Scientist: The target is a dUTPase from Bacillales: MGISNLFEKQRPLDAEITGKHPVQPGEDRLKKKMLALGVELGECANEQRSWKFWSTDQEPRTEVRESIIGHEEYSEVFDSYEIKNPLLEEFVDILHFVLSIGNDLNFKEYHLLGNYFRGQLTDGEPDVTDAFLVVNEQLALLSKTYRMQGIKGDVALTVYYALLLESFLELGNVLGFKEEQIVEAYQSKNQINWERQESGY

The starting design is an 82-residue minibinder: FKRALFRQIAPVGVVAVTDYGRENNITEEVTDADVEAIVDRVIAEMKRQFPERARFIGSPAYRDAVRHNVRVIAQPYLRSLQ

A model of the two together, with the target as the first chain:
């Protein structure tokens, strides 16, 4: 049960969104997803923070407490909170778009990633800023190729998507996330998204 | 250098696989002989683009990396023919 299985889990969420927000005539929704991925990448970097050389607050935001309200036995309510990991949450937001784009491209090569795309994104010690910049670079290559050539049957799009996916997974590794941690966070976030869609948010 | 090696090869590899496949009327299978021929093209082009690194590009380890790339790229290429 790895990240490769999440492509199928993403399909019904994307279908639900399309059902509520139909693709308009002339709309290039795939291009918008690539832009959204870039936005989420920046938001993830904002939670990571180590690159903010002008700030004294450079530690990654991986543990944030939020108060919990609504306990049924109010007279026995103590100060309670839940632990959030904003960095992981933003990483998963990127993952949603990575999966959605891959499904739009009909990407099938995910089972070969670790065996065929063995390139290390970094030589020697990982550099987290480099890891973000490499994801950005691969996104730019993919989006440029798509805008120039369109979709379907294109070897370049498949290969460049695979490079984007690999660089994103390497970013996760550099950030210290394990596969099971990512999968669990994705499934938790995905359930919240379904609940919001059902409630009409 | 090594961290970018695959990313440098992939654009050249995509062109080489695509051109070779068209020129040789590949329809269903990229054979081991086809792979080696495509690898030759990639290595020649990489040496042309990076002559200062020709010794490294000519190494067996580099050729193994290129072969790996070519085999990976061949999969979406064959799918594009269907």

What is the site like?

Colleague: It combines hydrophobic helical residues, including the target's Leu121, Val155 and Val159, with loop residues such as Asn115 and Asp123. Every residue we discuss numbered above 82 belongs to the target. All structures and outcomes here are computed predictions, with no binding measurements behind them.

Scientist: What does V14Q/Q75W do, in binder helices 1 and 4?

Colleague: The starting design has no reliable placement, so neither original residue has assignable contacts. Predicted affinity is lower, and the start remains the running best. The variant's placement is also uncertain, leaving the drop unexplained.

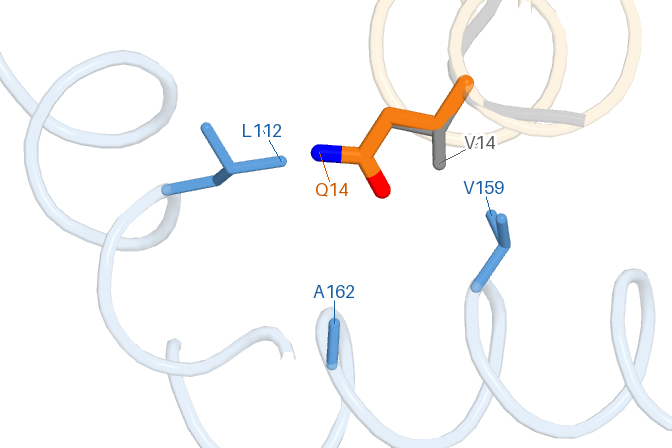
V14Q near target Leu112, Val159 and Ala162, with the old binder overlaid on the new pose, the old side chain gray, the new orange and target residues blue. In every panel, a dashed line is a polar contact in that particular model; the description keeps to bonds found in a majority of the models.

Scientist: And F6L, in helix 1?

Colleague: Phe6 likewise has no dependable contacts. Predicted affinity is far higher, making this the running best. Leu6 rests against target Leu121, and that hydrophobic fit may help this particular sequence settle into place.

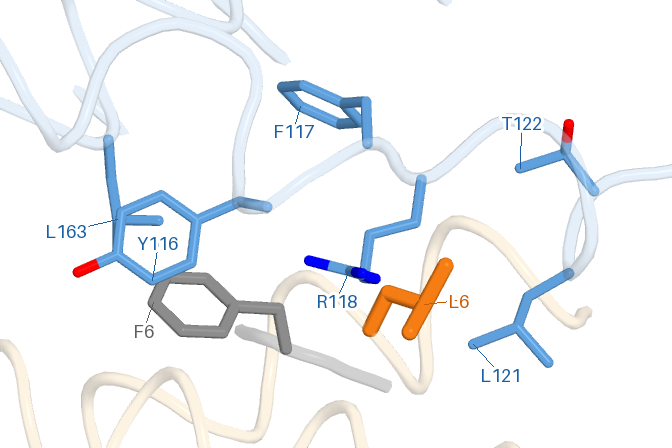
F6L with target Tyr116, Phe117, Leu121 and Leu163.

Scientist: What about Q8E, in the same helix?

Colleague: Gln8 makes no lasting contact with the target. The mutation is expected to hurt badly. Glu8 makes none either, but the binder shifts and its Arg3 loses Thr122, Gly124 and Pro126, despite new contacts elsewhere. The added negative charge may act indirectly.

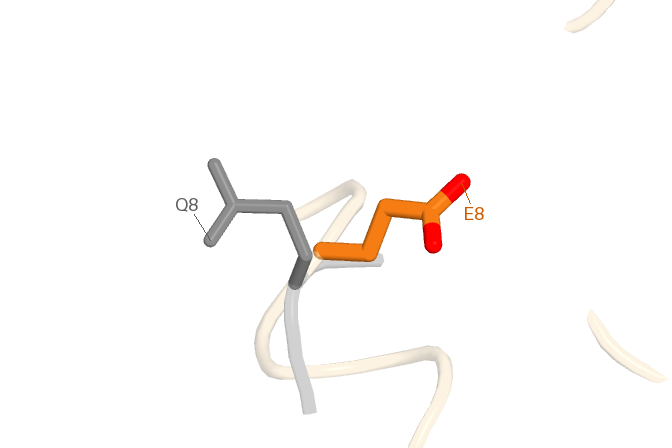
Q8E, with no target residue near enough to draw.

Scientist: How does its neighbor R7T fare?

Colleague: Arg7 lies against target Phe117 and Val134. Predicted affinity is much lower. Thr7 only grazes Gln138, suggesting that a short, branched side chain cannot reach the hydrophobic surface that arginine's long stem covers.

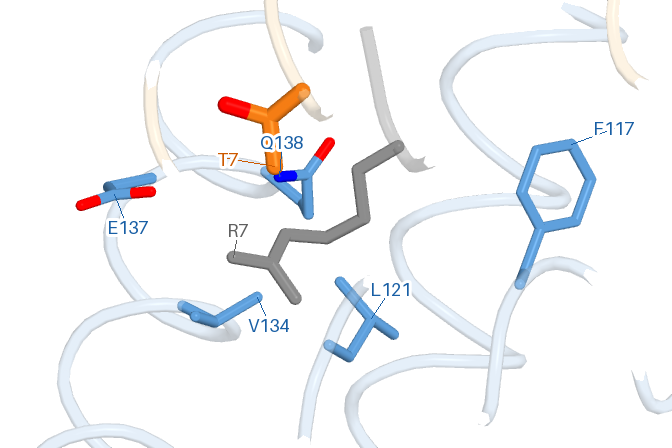
R7T with target Phe117, Val134 and Gln138.

Scientist: What happens with L6F/I73V?

Colleague: Leu6 touches target Leu121, and Ile73 in helix 4 touches Val159. Together the mutations are expected to hurt greatly. Val73 keeps its partner, but the pose changes, Phe6 moves to Gln120, and binder Arg3 loses Gly124 and Pro126. That rearrangement may be responsible, though neither mutation is isolated here.

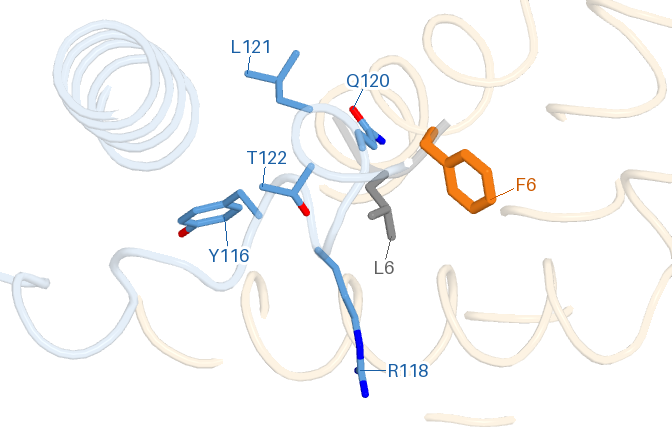
L6F with target Tyr116, Gln120 and Leu121.

Scientist: And P76M/R79Y, both in helix 4?

Colleague: Pro76 contacts target Thr158, while Arg79 forms a salt bridge with Glu109. Predicted affinity is about the same, so the F6L design remains the running best. Met76 spreads over His111, Val155, Thr158 and Val159, whereas Tyr79 finds no steady partner. Added packing may offset the lost salt bridge.

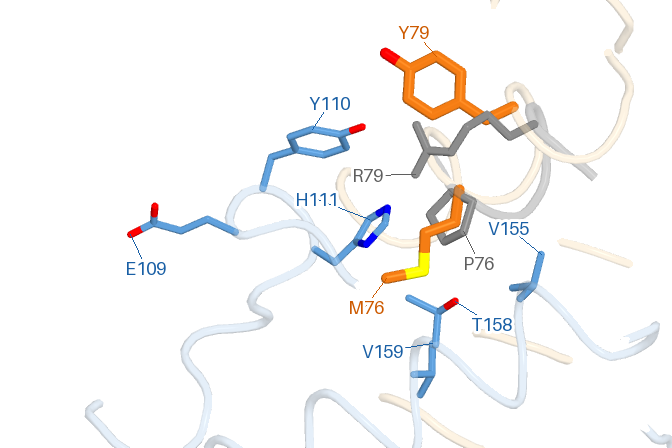
P76M/R79Y with target Glu109, His111, Val155 and Thr158.

Scientist: What does V72L do on that helix?

Colleague: Val72 sits against target Leu112. With leucine, predicted affinity is lower. Leu72 also reaches Tyr116, but binder Phe56 loses Leu121, so the extra bulk may disturb the fit elsewhere.

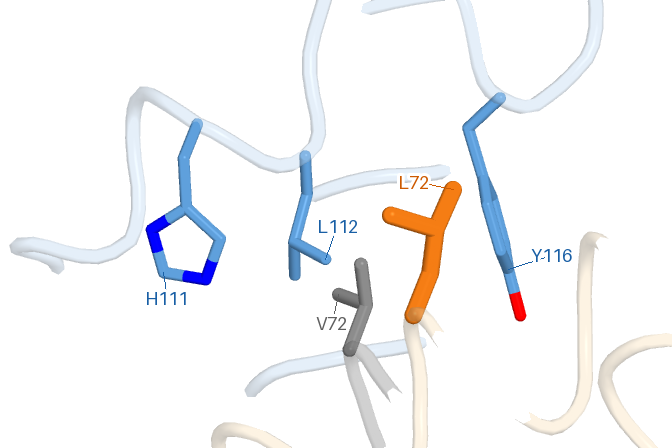
V72L with target His111, Leu112 and Tyr116.

Scientist: How about P11Q/P76I?

Colleague: Pro11 in helix 1 touches target Tyr160 and Leu163, and Pro76 touches Thr158. The pair is expected to help and joins F6L in the running best. Gln11 meets Leu141 and Tyr160, while Ile76 covers Val155 and Thr158. Replacing prolines may steady both helices and improve packing, but the credit is shared.

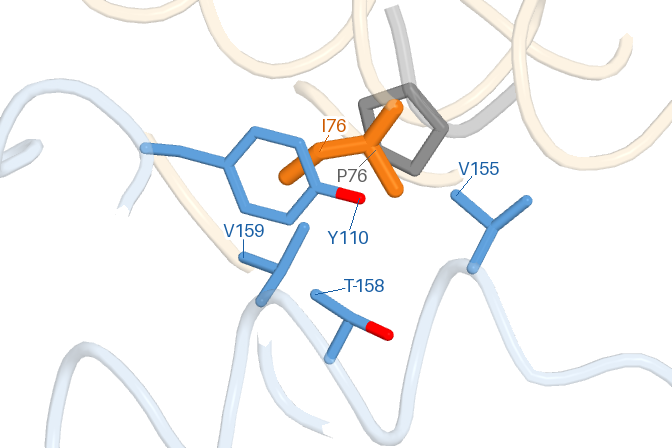
P76I with target Tyr110, Val155, Thr158 and Val159.

Scientist: What comes of R3T/A61Y?

Colleague: Arg3 in helix 1 hydrogen-bonds to target Thr122 and the Gly124 backbone, and touches Pro126. Ala61 in helix 4 contacts Leu121. This design has lower predicted affinity. Thr3 bonds to Asp123, but binder Lys2 loses its salt bridge there, and neither Tyr61 nor Leu6 holds Leu121. Those losses plausibly outweigh the new bonds.

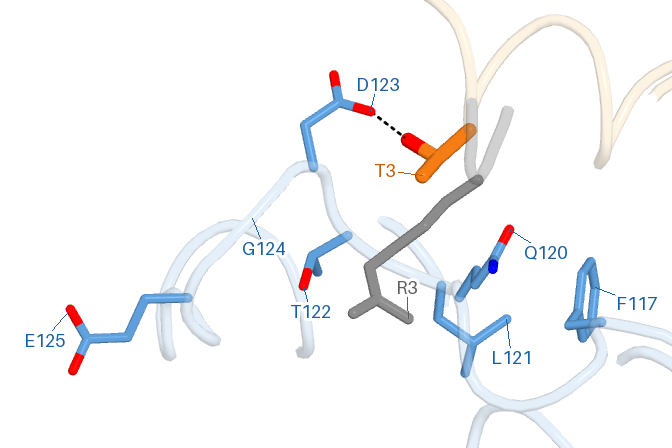
R3T with target Leu121, Thr122, Asp123 and Gly124.

Scientist: And R3K alone?

Colleague: Arg3 again starts against target Thr122, Gly124 and Pro126. Lysine is expected to hurt. It keeps the charge but only brushes Thr122, while binder His68 loses Leu112 and Leu113. Positive charge alone apparently cannot reproduce arginine's interactions.

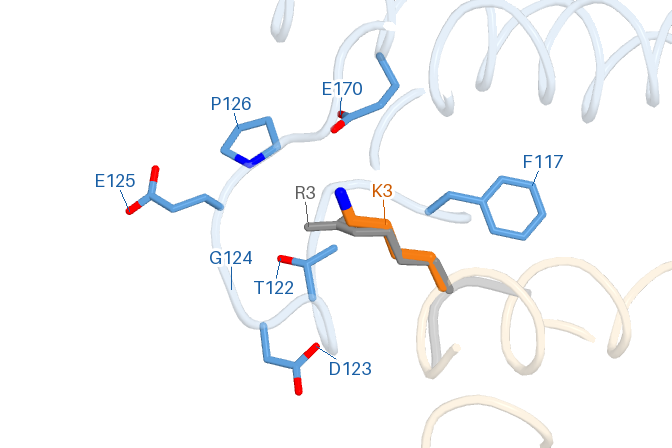
R3K with target Thr122, Gly124 and Pro126.

Scientist: What about R3G/R79E?

Colleague: Arg3 has those same partners, and Arg79 now lies against target Tyr110 and hydrogen-bonds to it. Predicted affinity is higher, and both mutations enter the running best. Gly3 scarcely reaches Thr122, while Glu79 bonds to both Tyr110 and His111. The carboxylate may suit those donors well enough to compensate, although neither mutation appears alone.

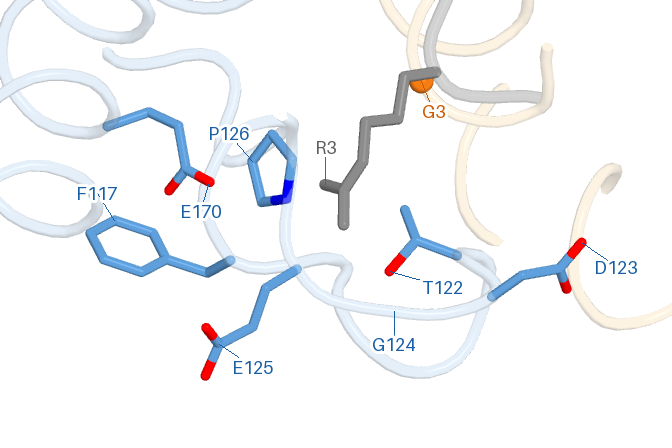
R3G with target Thr122, Gly124 and Pro126.

Scientist: How does A61L compare?

Colleague: Ala61 now only skims target Leu121. Predicted affinity hardly moves, so alanine stays. Leu61 contacts Gln120 and Leu121, but this extra packing seems to add little.

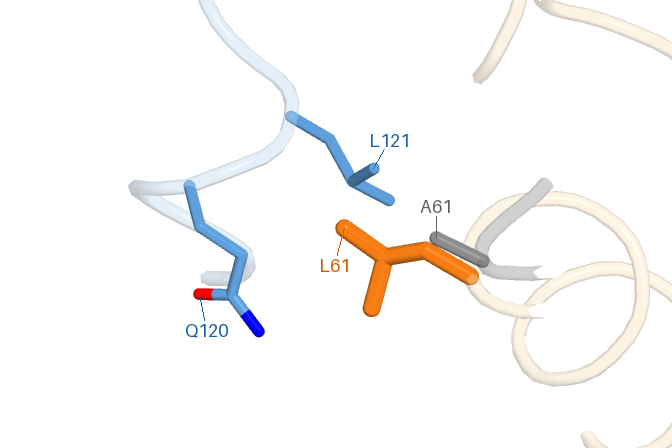
A61L with target Gln120 and Leu121.

Scientist: And I76V?

Colleague: Ile76 nestles among target His111, Val155 and Thr158. The mutation is expected to be neutral, and isoleucine stays. Valine keeps all those partners, suggesting that the smaller beta-branched side chain is sufficient.

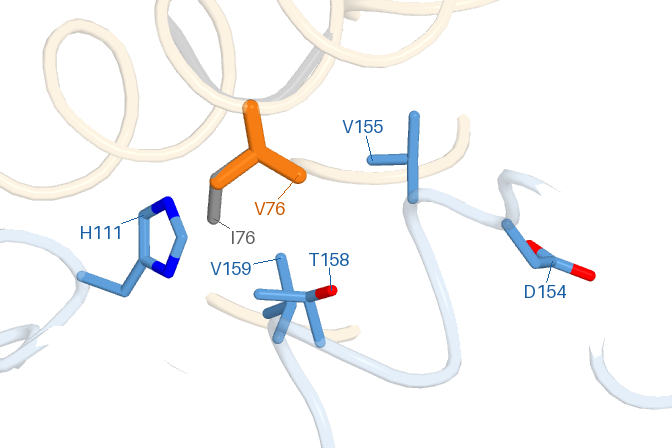
I76V with target His111, Val155 and Thr158.

Scientist: What does E28D do?

Colleague: Glu28 sits in a binder loop without a steady target partner. Predicted affinity is essentially unchanged, and the running best stands. Asp28 has no partner either and keeps the charge, which probably explains the indifference.

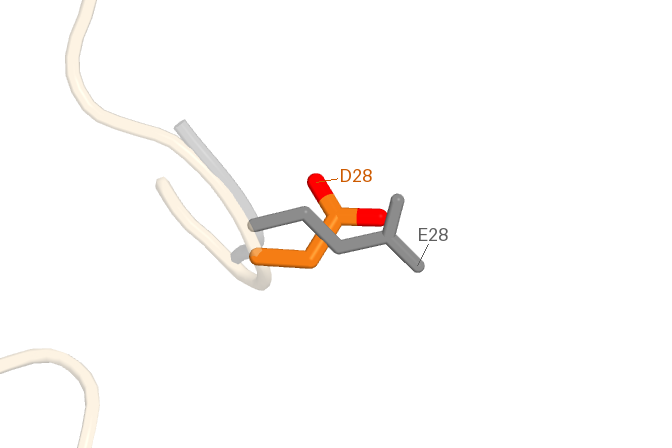
E28D, with no target residue near enough to draw.

Scientist: What about A65L/I76L, both in helix 4?

Colleague: Ala65 grazes target Arg118, and Ile76 contacts His111, Val155 and Thr158. The pair is expected to hurt. Leu65 lightly touches Leu113, Gly114 and Asn115, and Leu76 keeps isoleucine's partners. Binder His68 regains loop contacts, but Glu79 loses its packing against Tyr110. Either leucine could be nudging the helix.

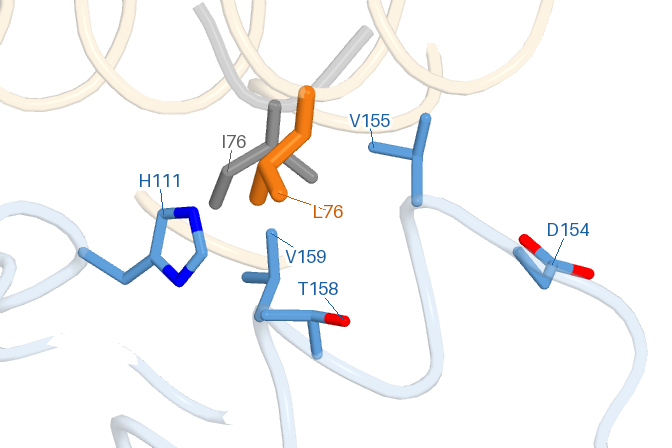
I76L with target His111, Val155 and Thr158.

Scientist: And Q11L/I76H?

Colleague: Gln11 lies against target Leu141 and Tyr160, and Ile76 against His111, Val155 and Thr158. Predicted affinity is far lower. All those contacts persist, and His76 adds Val159, so contacts alone don't explain it. Burying a polar ring may be costly, but Leu11 could also contribute.

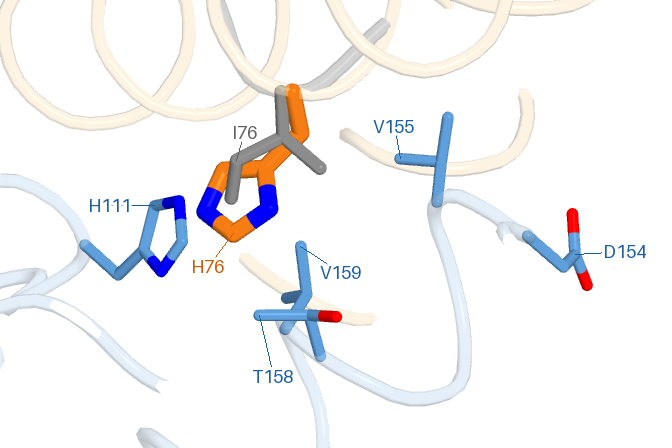
I76H with target His111, Val155, Thr158 and Val159.

Scientist: How does L6F/R7M fare?

Colleague: Leu6 touches target Leu121 and bonds through its backbone to Asn115, while Arg7 contacts Val134. Predicted affinity stays about level, and neither mutation is kept. Phe6 retains the backbone bond but loses Leu121. Met7 still reaches Val134, suggesting that length matters more than charge there.

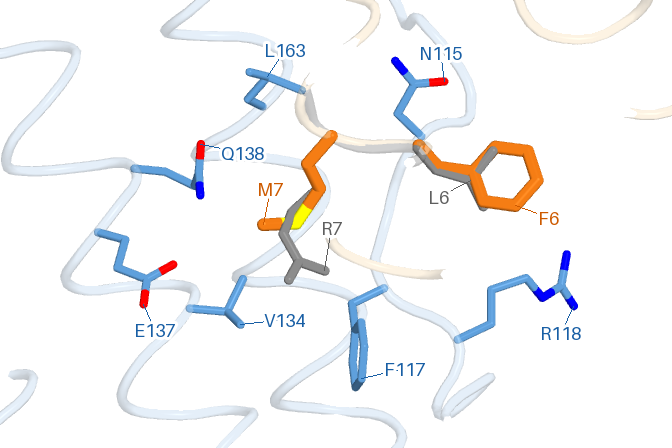
L6F/R7M with target Asn115, Phe117 and Val134.

Scientist: And L6Y?

Colleague: Leu6 again starts with target Asn115 and Leu121. Little change in affinity is expected, so leucine stays. Tyr6 keeps the backbone bond and leans on Arg118. That bond needs no particular side chain, which may explain why this background tolerates rings while earlier ones favor leucine.

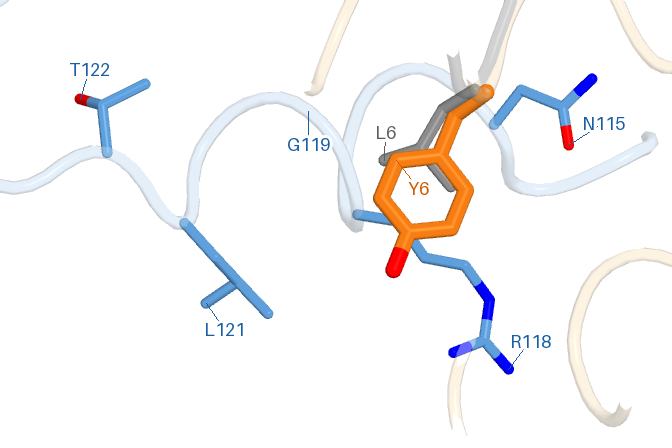
L6Y with target Asn115, Arg118 and Leu121.

Scientist: Which design is best overall?

Colleague: R3G/F6L/P11Q/P76I/R79E, with a confidently modelled interface and far higher predicted affinity than the start: FKGALLRQIAQVGVVAVTDYGRENNITEEVTDADVEAIVDRVIAEMKRQFPERARFIGSPAYRDAVRHNVRVIAQIYLESLQ

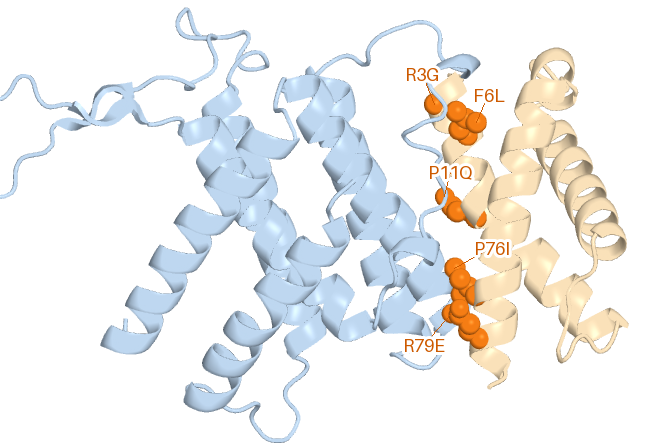
The final complex, with the target pale blue, the binder pale orange and side chains that differ from the start as orange spheres.

Scientist: What does this target want from a binder?

Colleague: The predictions favor an interface carried by binder helices 1 and 4. On helix 1, they favor leucine at 6 against target Leu121, with aromatics tolerated in the final background, and a long side chain at 7 reaching Val134. Gln11 against Leu141 and Tyr160 is favored alongside isoleucine or valine at 76, which meets His111, Val155 and Thr158.

On helix 4, they also favor compact valine at 72 and, paired with Gly3, glutamate at 79 bonding to target Tyr110 and His111. Binder His68 and Asn69 hydrogen-bond to the target loop, though no design varies them.

The predictions argue against threonine at 7, glutamate at 8, lysine at 3 and leucine at 72, and against the pairs that put leucine or histidine at 76. Extra contacts alone do not reliably raise predicted affinity, so a larger side chain has to fit without disturbing the rest.